# Mutating a minibinder against a Mesomycoplasma PNPLA domain-containing protein

The target was a PNPLA domain-containing protein from Mesomycoplasma, possibly just one domain of it, and the binder was a 72-residue miniprotein. All structures and outcomes here came from computational prediction, so real binding may differ.

Target sequence: MDGGIFESSHLNLQAGEQINIALSWMFNSGLLKENENKPELQHPNWWEWLFPTWALAKQTAQGIDYELKLSDWKSKHINENRLKLEETKKRQNQALFTDYDLVLEKLDSRGYWQSVSSSLSINSNVELIKFKVQDSGIYRYIVKKYKSSLFENSVDDSIAVTHTVFKEN

Starting binder: DIIERLARAIRRLARIAEGLDPEGRRRALERMAYYHNLISYYSAREEGLEPPPPPIINIYIDGDNIYIRIRR

Co-folded model of the target and the binder:
């Protein structure tokens, strides 16, 4: 059954072909969120410019408010980001980040998916399958999430998965 | 080992890009997928295969089963 966060399209592979599948993912420490609560500059609505003196005063006030909020946000986020970077470096040596697994499956005659290869981890965030097709058929690959970051404040998965099919020479 | 060096480059890129907005994260994932292409190229050379065709790229963001298929 489908148990992954990503499922490839079905691939019609022939005996003698080779498929290479690579998976990598963003470093999800759960510690960094860029632009969280970052202030946005506000502008008067278009209809407010029917009253130009008032719209200009409002625009000036909105600009000052933005600068003050942005300054406060930057001060808070500079310190928080530094601390998060230090903690992230510590956690990287402990391999405590979310991990994914890559599995190649073949459709059997009964309509069930059977695992025919699983990935070899190259490092903490890269998985690779190199598989020589022995039996022609319909294949797929799936990405499973099997380990979560200790700091699971983020629910996002950001992965890149690619495949290349080589013909026999 | 060039494949391990490429994998370390992917790891470094993923760490640097972790805090970017969604557009920056997408572009970083595209760059990581380019490094997948290089890994496939050097793996193919080691095995005496023809230079690989451009890979089929799938990028999955935000856990909502949204992905972008990119051909190179």
């Amino acid at each position: 059954m489908d148990g992954g966060i990503f499922e490839s399209s079905h691939l019609n592979l022939q005996a003698g072909e080779q498929i290479n599948i690579a998976l990598s993912w963003m470093f999800n420490s759960g510690l960094l969120k860029e632009n969280e609560n970052k202030p946005e500059l506000q502008h008067p609505n278009w209809w407010e410019w029917l009253f130009p003196t008032w719209a200009l005063a409002k625009q000036t006030a909105q600009g000052i408010d933005y600068e003050l909020k942005l300054s406060d946000w930057k001060s808070k986020h500079i310190n928080e980001n530094r601390l998060k970077l230090e903690e992230t470096k510590k956690r990287q040596n402990q391999a405590l980040f979310t991990d994914y697994d890559l599995v190649l499956e073949k459709l059997d005659s009964r309509g069930y998916w059977q695992s025919v290869s699983s990935s070899l981890s190259i490092n903490s965030n890269v998985e690779l399958i190199k598989f020589k097709v022995q039996d022609s058929g319909i294949y797929r690959y799936i990405v499973k999430k099997y380990k979560s970051s200790l700091f699971e404040n983020s629910v996002d998965d950001s992965i890149a998965v690619t495949h290349t099919v080589f013909k026999e020479n | 080992d060039i494949i391990e060096r490429l994998a370390r480059a992917i790891r470094r890129l993923a760490r640097i890009a972790e805090g970017l907005d969604p557009e920056g994260r997408r572009r970083a994932l595209e760059r990581m997928a380019y490094y997948h292409n290089l890994i496939s190229y050097y793996s193919a050379r080691e095995e005496g295969l023809e230079p690989p065709p451009p890979p089929i790229i799938n990028i999955y963001i935000d856990g909502d089963n949204i992905y972008i298929r990119i051909r190179r």

The site consisted mostly of β-strands and their neighbouring loops. The binder's first helix lay against target M26, F27 and I122 to V126, and its second crossed the sheet around target S24, T162 and F166. The binder's second strand paired with the target strand running through I159, V161 and H163.

## Trial 1: A7N/G19Y/D62Y

A7N/G19Y/D62Y scored far below the starting design. Binder A7 had nestled against target I122 and V126, with a backbone hydrogen bond to N123. Binder D62 had paired with the backbone of target D157, while G19 had no consistent partner. All three replacements were larger and may have been hard to accommodate, but the variant could not be placed reliably.

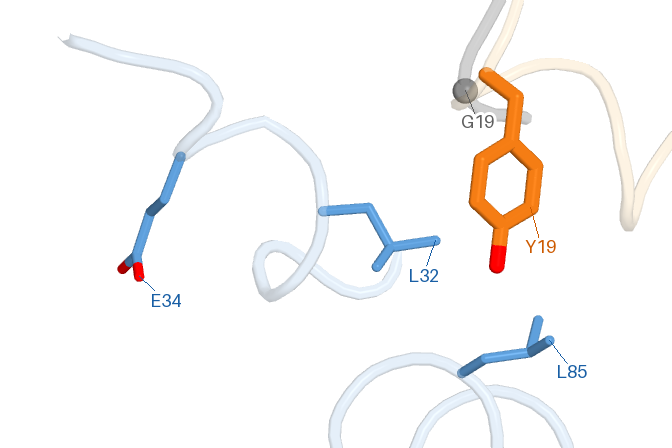
G19Y near target L32, E34 and L85, with the old side chain gray, the new one orange and target residues blue. Here and below, any dashes link polar atoms that lie close in one sampled model; only those that persist from model to model count as bonds in the text.

## Trial 2: A14K/R69F

A14K/R69F also fell far below the start. Binder A14 had only grazed target W25, M26, F27 and N125, and R69 had brushed target S9. A long, charged lysine may not have fitted where alanine sat, though no dependable pose emerged to confirm this.

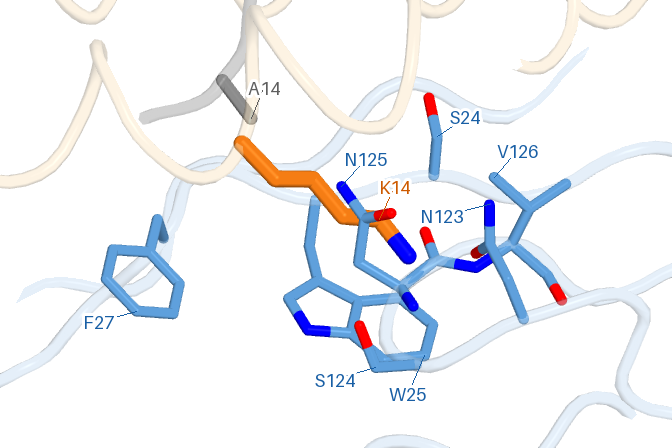
A14K laid onto the earlier pose, near target W25, F27 and N125.

## Trial 3: A44G/P52F

With A44G/P52F, the design scored far below the start. Both original residues had rested on target F166. Glycine tends to loosen a helix and losing proline frees a loop, so either mutation could have disturbed that patch. The variant's position was uncertain.

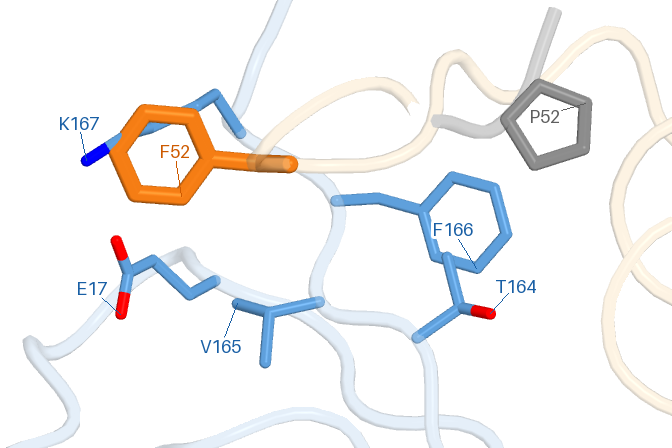
P52F laid onto the earlier pose, beside target T164 to K167.

## Trial 4: P53E/G63N

P53E/G63N scored about level with the start and was not kept. Binder P53 had leaned on target T164, and G63 had skimmed target D157. The pose shifted and neither new residue held a lasting contact, suggesting that the old contacts contributed little.

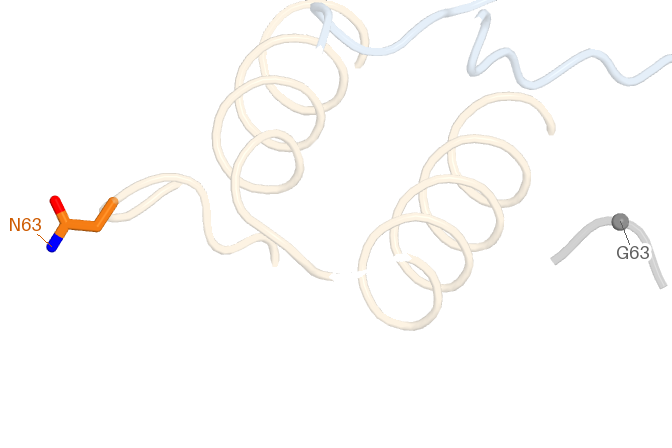
G63N, with the old binder laid onto the new pose and no target residue close enough to draw.

## Trial 5: I10V/E50Q

I10V/E50Q came in below the start. Binder I10 had pressed against target V126, while E50 lay at the fringe of target F166 and N169. Valine is one carbon smaller and may have loosened the hydrophobic fit, but the binder's placement was too uncertain to tell.

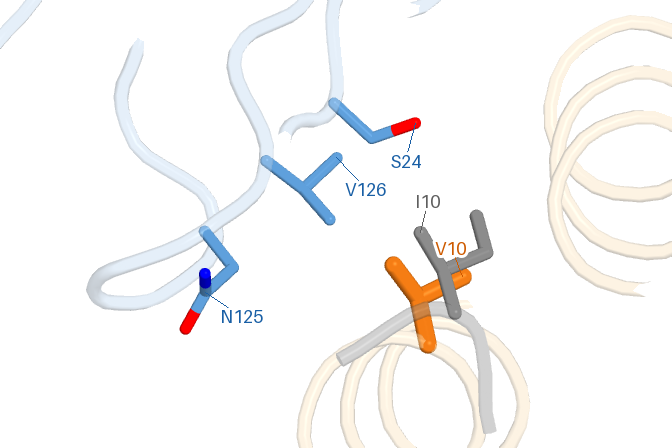
I10V near target S24, N125 and V126.

## Trial 6: R11A/M32T/I56K

The R11A/M32T/I56K variant scored below the start. Binder R11 had hydrogen-bonded to target S124, M32 had covered target S24 and W25, and I56 had paired with target H163. The mutations removed a hydrogen-bonding side chain, shortened a hydrophobic one and put a charge on the pairing strand. Without a trustworthy pose, none could be singled out.

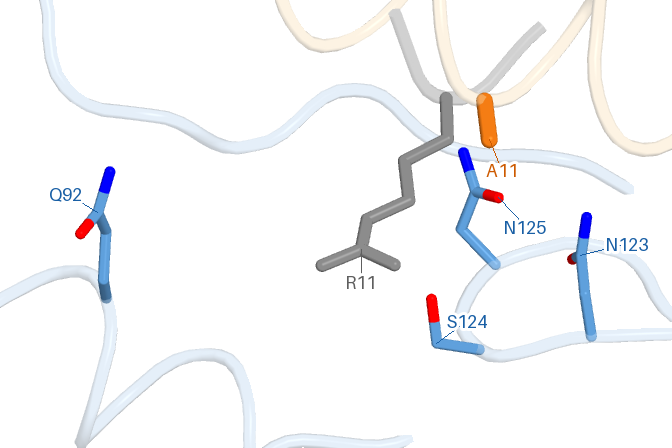
R11A near target Q92, N123, S124 and N125.

## Trial 7: H36A/P52S/Y60N

H36A/P52S/Y60N landed below the start, with no reliable pose. Binder H36 had sat over target A22, L23 and A160 and hydrogen-bonded to S24 and T162, bonds that an alanine side chain cannot make. The other mutations replaced the proline on target F166 and the tyrosine on target I159 with smaller or more polar residues, plausibly costing packing as well.

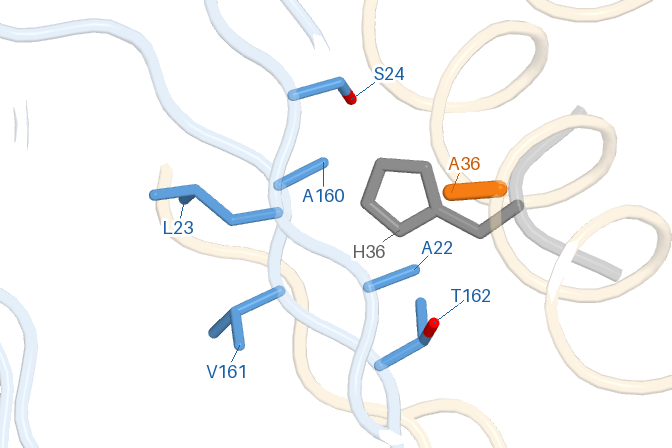
H36A near target A22, S24, A160 and T162.

## Trial 8: I10H/H36Q

I10H/H36Q scored far below the start. Histidine brought a polar ring to the hydrophobic spot by target V126. Glutamine can form hydrogen bonds, but its length and flexibility may have suited target S24 and T162 poorly. Both ideas remained inferences, as the complex was not modelled convincingly.

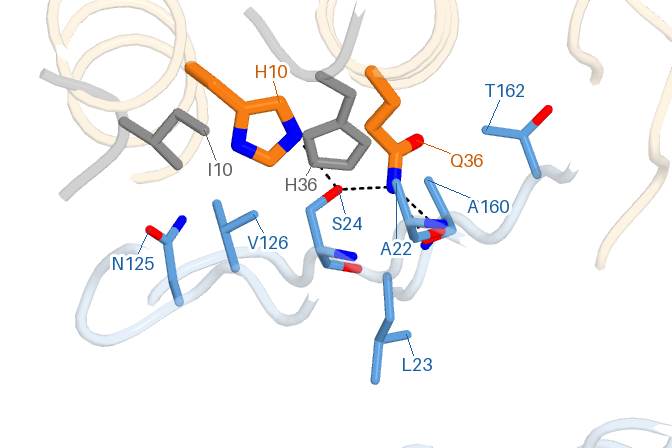
H36Q and I10H near target S24, T162 and V126.

## Trial 9: E50S/P53S

E50S/P53S scored above the start and became the best design so far. Binder S50 hydrogen-bonded to target N169, which the glutamate had scarcely reached. Binder S53 gave up proline's contact with target T164, touching K167 and pairing with the backbone of V165 instead. Serine has the backbone NH that proline lacks, but so did the glutamate in trial 4, so that alone could not explain the gain.

The pose also shifted, adding hydrogen bonds from binder S40 to target N20 and from the backbone of binder G63 to target D157.

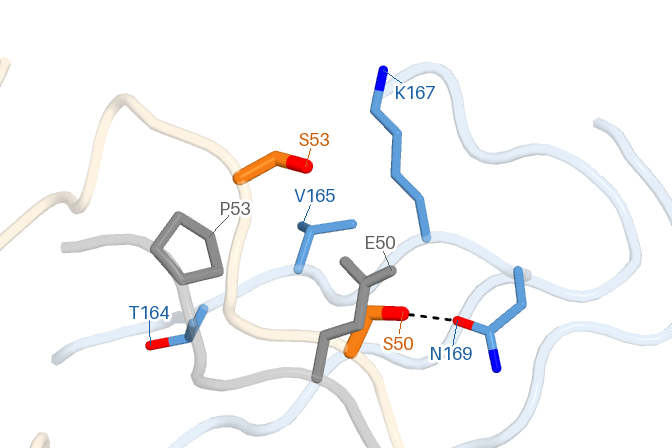
E50S and P53S beside target T164, V165, K167 and N169.

## Trial 10: S40V/P52I/I56V

S40V/P52I/I56V rose above the best design so far and took its place. Binder V40 exchanged serine's hydrogen bond to target N20 for packing across N20, I21, A22, T164 and F166. Binder I52, where proline had rested on target T164 and F166, paired with the backbone of V165 and touched E17, F166 and K167. Binder V56 paired with target H163, a contact that had faded in the previous design.

Isoleucine and valine are β-branched and favor strands, which may have helped the pairing. The pose moved again, and several hydrogen bonds came and went elsewhere, so the credit was shared.

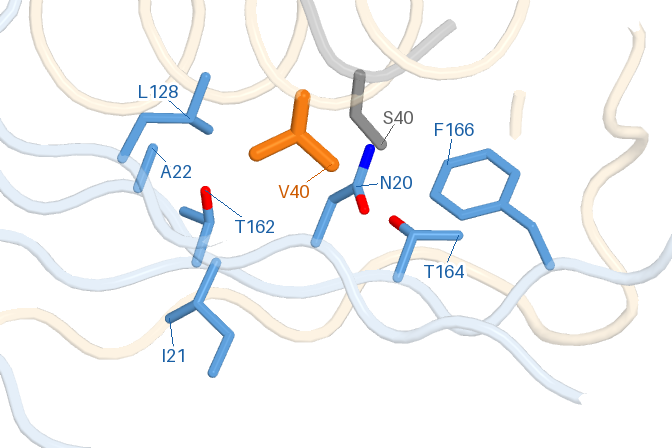
S40V near target N20, I21, A22, T164 and F166.

## Trial 11: H36N/V40S

H36N/V40S scored above the best design so far and was carried forward. Binder N36 lost histidine's hydrogen bond to target T162, kept those to S24 and the backbone of A160, and added one to the backbone of A22. Its short amide, both donor and acceptor, seemed well matched to this polar spot. Position 40 returned to serine, trading valine's broad packing for a backbone hydrogen bond to target N20, so valine was evidently dispensable alongside N36.

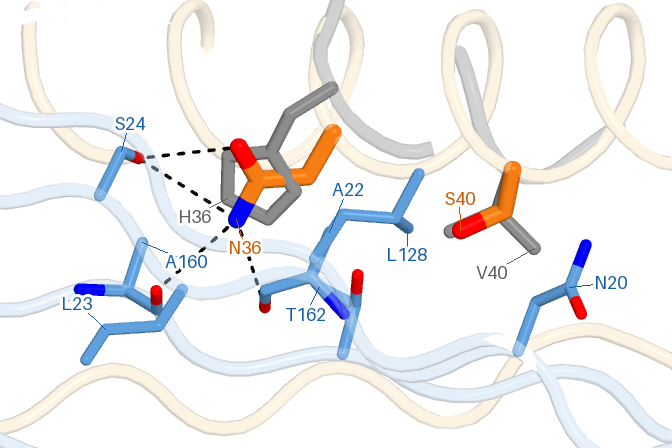
H36N and V40S near target N20, A22, S24, A160 and T162.

## Trial 12: E18N/N36S/A44W

E18N/N36S/A44W dropped far below the best design so far. Binder S36 still bonded to target S24 but no longer to the backbones of A22 and A160. Binder N18 swapped glutamate's bond to target Q92 for one to the backbone of F27, while binder A14 and R15 lost their contacts with F27. Binder W44 touched only target F166, as alanine had. The thinner network at position 36 was one plausible cause.

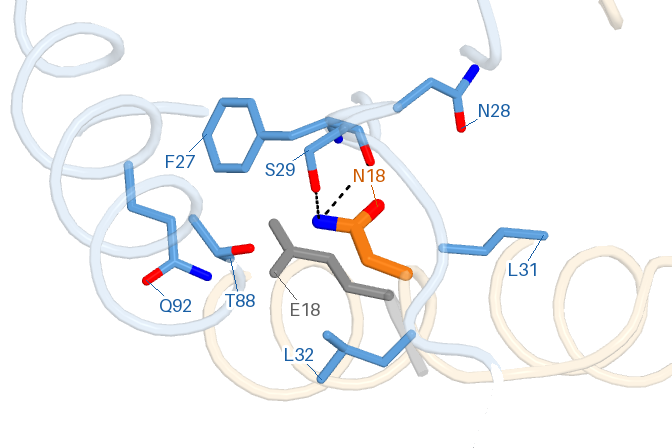
E18N near target F27, N28, S29 and Q92.

## Trial 13: N37Y/Y60L

N37Y/Y60L scored roughly even with the best design so far, which stayed in place. Binder Y37 lay on target T164 instead of hydrogen-bonding to T162. Binder L60 lost tyrosine's contact with target D157 but kept both packing and backbone pairing with I159. An aromatic ring therefore seemed unnecessary at position 60.

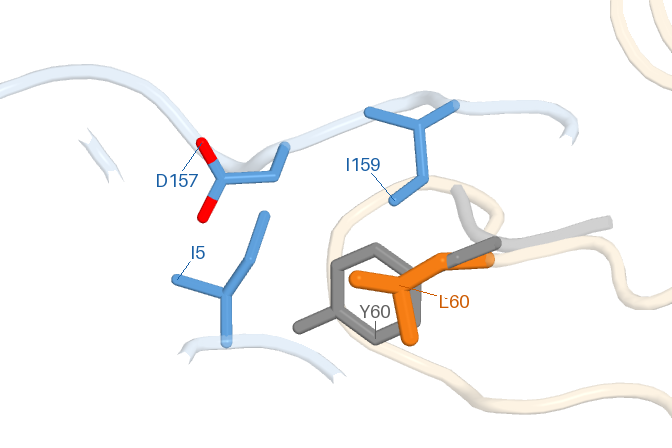
Y60L near target I5, D157 and I159.

## Trial 14: E18W/I57Y/N58W

E18W/I57Y/N58W left the score about unchanged and was set aside. Binder W18 spread over target M26, F27 and N28, bonding to N28 rather than Q92. Binder Y57 sat on target T162 as isoleucine had. Binder W58 kept the backbone pairing with target V161 but moved its side-chain hydrogen bond from V161 to Y141. These positions apparently had room for large rings, with no net benefit.

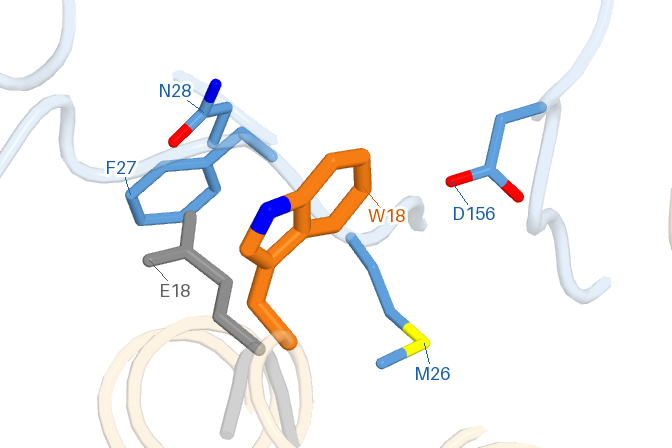
E18W near target M26, F27 and N28, with the old binder laid onto the new pose.

## Trial 15: A44R/D62Q

A44R/D62Q scored below the best design so far. Binder D62 had sat close to the like charges of target D156 and D157; neutral Q62 relieved this, bonded to D156 and kept the backbone pairing. Binder R44 still touched target F166, but nearby E47 lost its hydrogen bond to target Q18 and its salt bridge with K130. Binder E46 also approached the like-charged target E168. Those changes may have outweighed any relief at position 62.

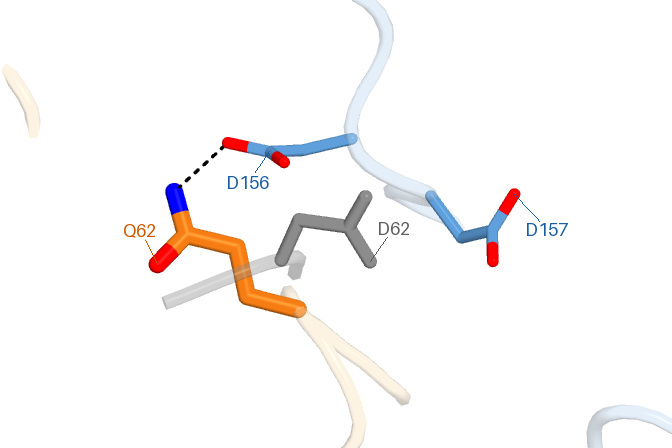
D62Q beside target D156 and D157.

## Trial 16: I59A/D62L

I59A/D62L scored on a par with the best design so far and was not adopted. Binder position 59 made only glancing contact with the target before and after. Binder L62 removed the negative charge and kept the backbone pairing with target D157, though it lost aspartate's additional hydrogen bond there. The charge repulsion may have been minor, or its removal offset by other losses.

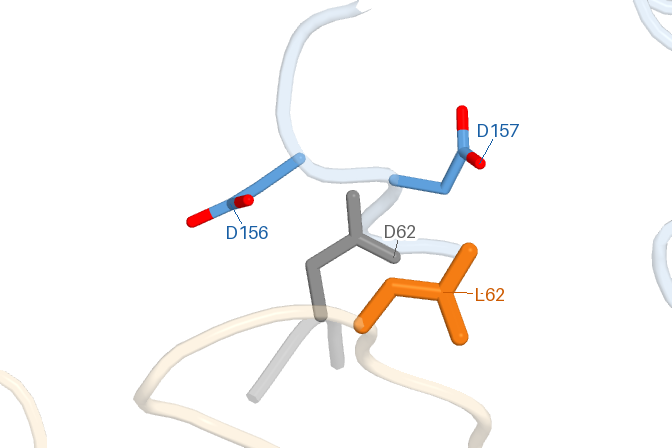
D62L beside target D156 and D157.

## Trial 17: S43E/I52P/D62T

S43E/I52P/D62T ended up far below the best design so far. Binder E43 formed a salt bridge with target K130, which serine had hardly reached, and T62 kept the hydrogen bonds to target D157. However, restoring proline at binder position 52 removed the backbone pairing with target V165, leaving only contact with F166. Since proline cannot donate a backbone hydrogen bond, this seemed the likeliest cause, although it was not tested alone.

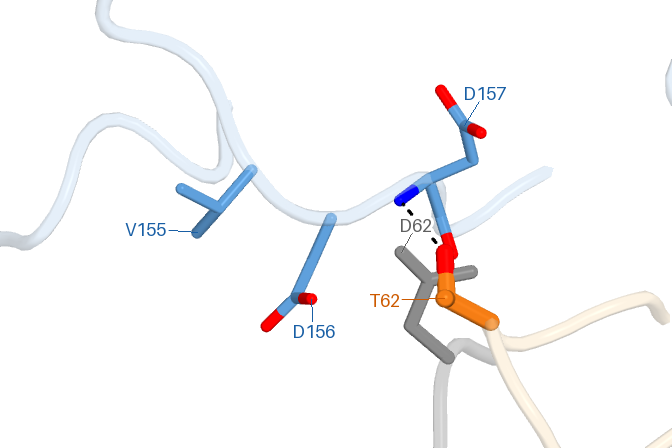
D62T near target V155, D156 and D157.

## What the target wants from a binder

The best design overall came from trial 11 and carried H36N/E50S/P52I/P53S/I56V. It scored far above the start, and its interface was predicted with confidence.

Final binder: DIIERLARAIRRLARIAEGLDPEGRRRALERMAYYNNLISYYSAREEGLSPISPPVINIYIDGDNIYIRIRR

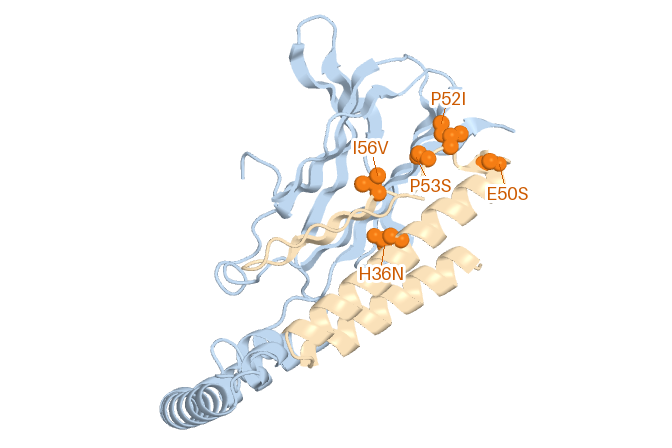
The final complex, with the target pale blue, the binder pale orange and side chains that differ from the start as orange spheres.

The predictions favored extended backbone pairing, with binder positions 50, 52, 56, 58, 60 and 62 meeting target K167, V165, H163, V161, I159 and D157. The preferred combination had serines at 50 and 53 and β-branched residues at 52 and 56. Position 60 tolerated leucine as well as tyrosine, and 57 and 58 accepted aromatic rings.

On the helices, the predictions favored asparagine at binder position 36, bonding to target A22, S24 and A160. Binder A7 and I10 supplied compact hydrophobic contacts with target I122 and V126, while A14, L29 and M32 surrounded target M26. Binder A44 rested on target F166, and E47 complemented the charge of target K130.

The modelling argued against returning proline to binder position 52, shrinking position 36 to alanine or serine, and replacing I10 or A44. Bulkier side chains at 18, 57 and 58 and neutral ones at 62 brought no predicted gain. Because every trial combined mutations, these preferences remained inferences.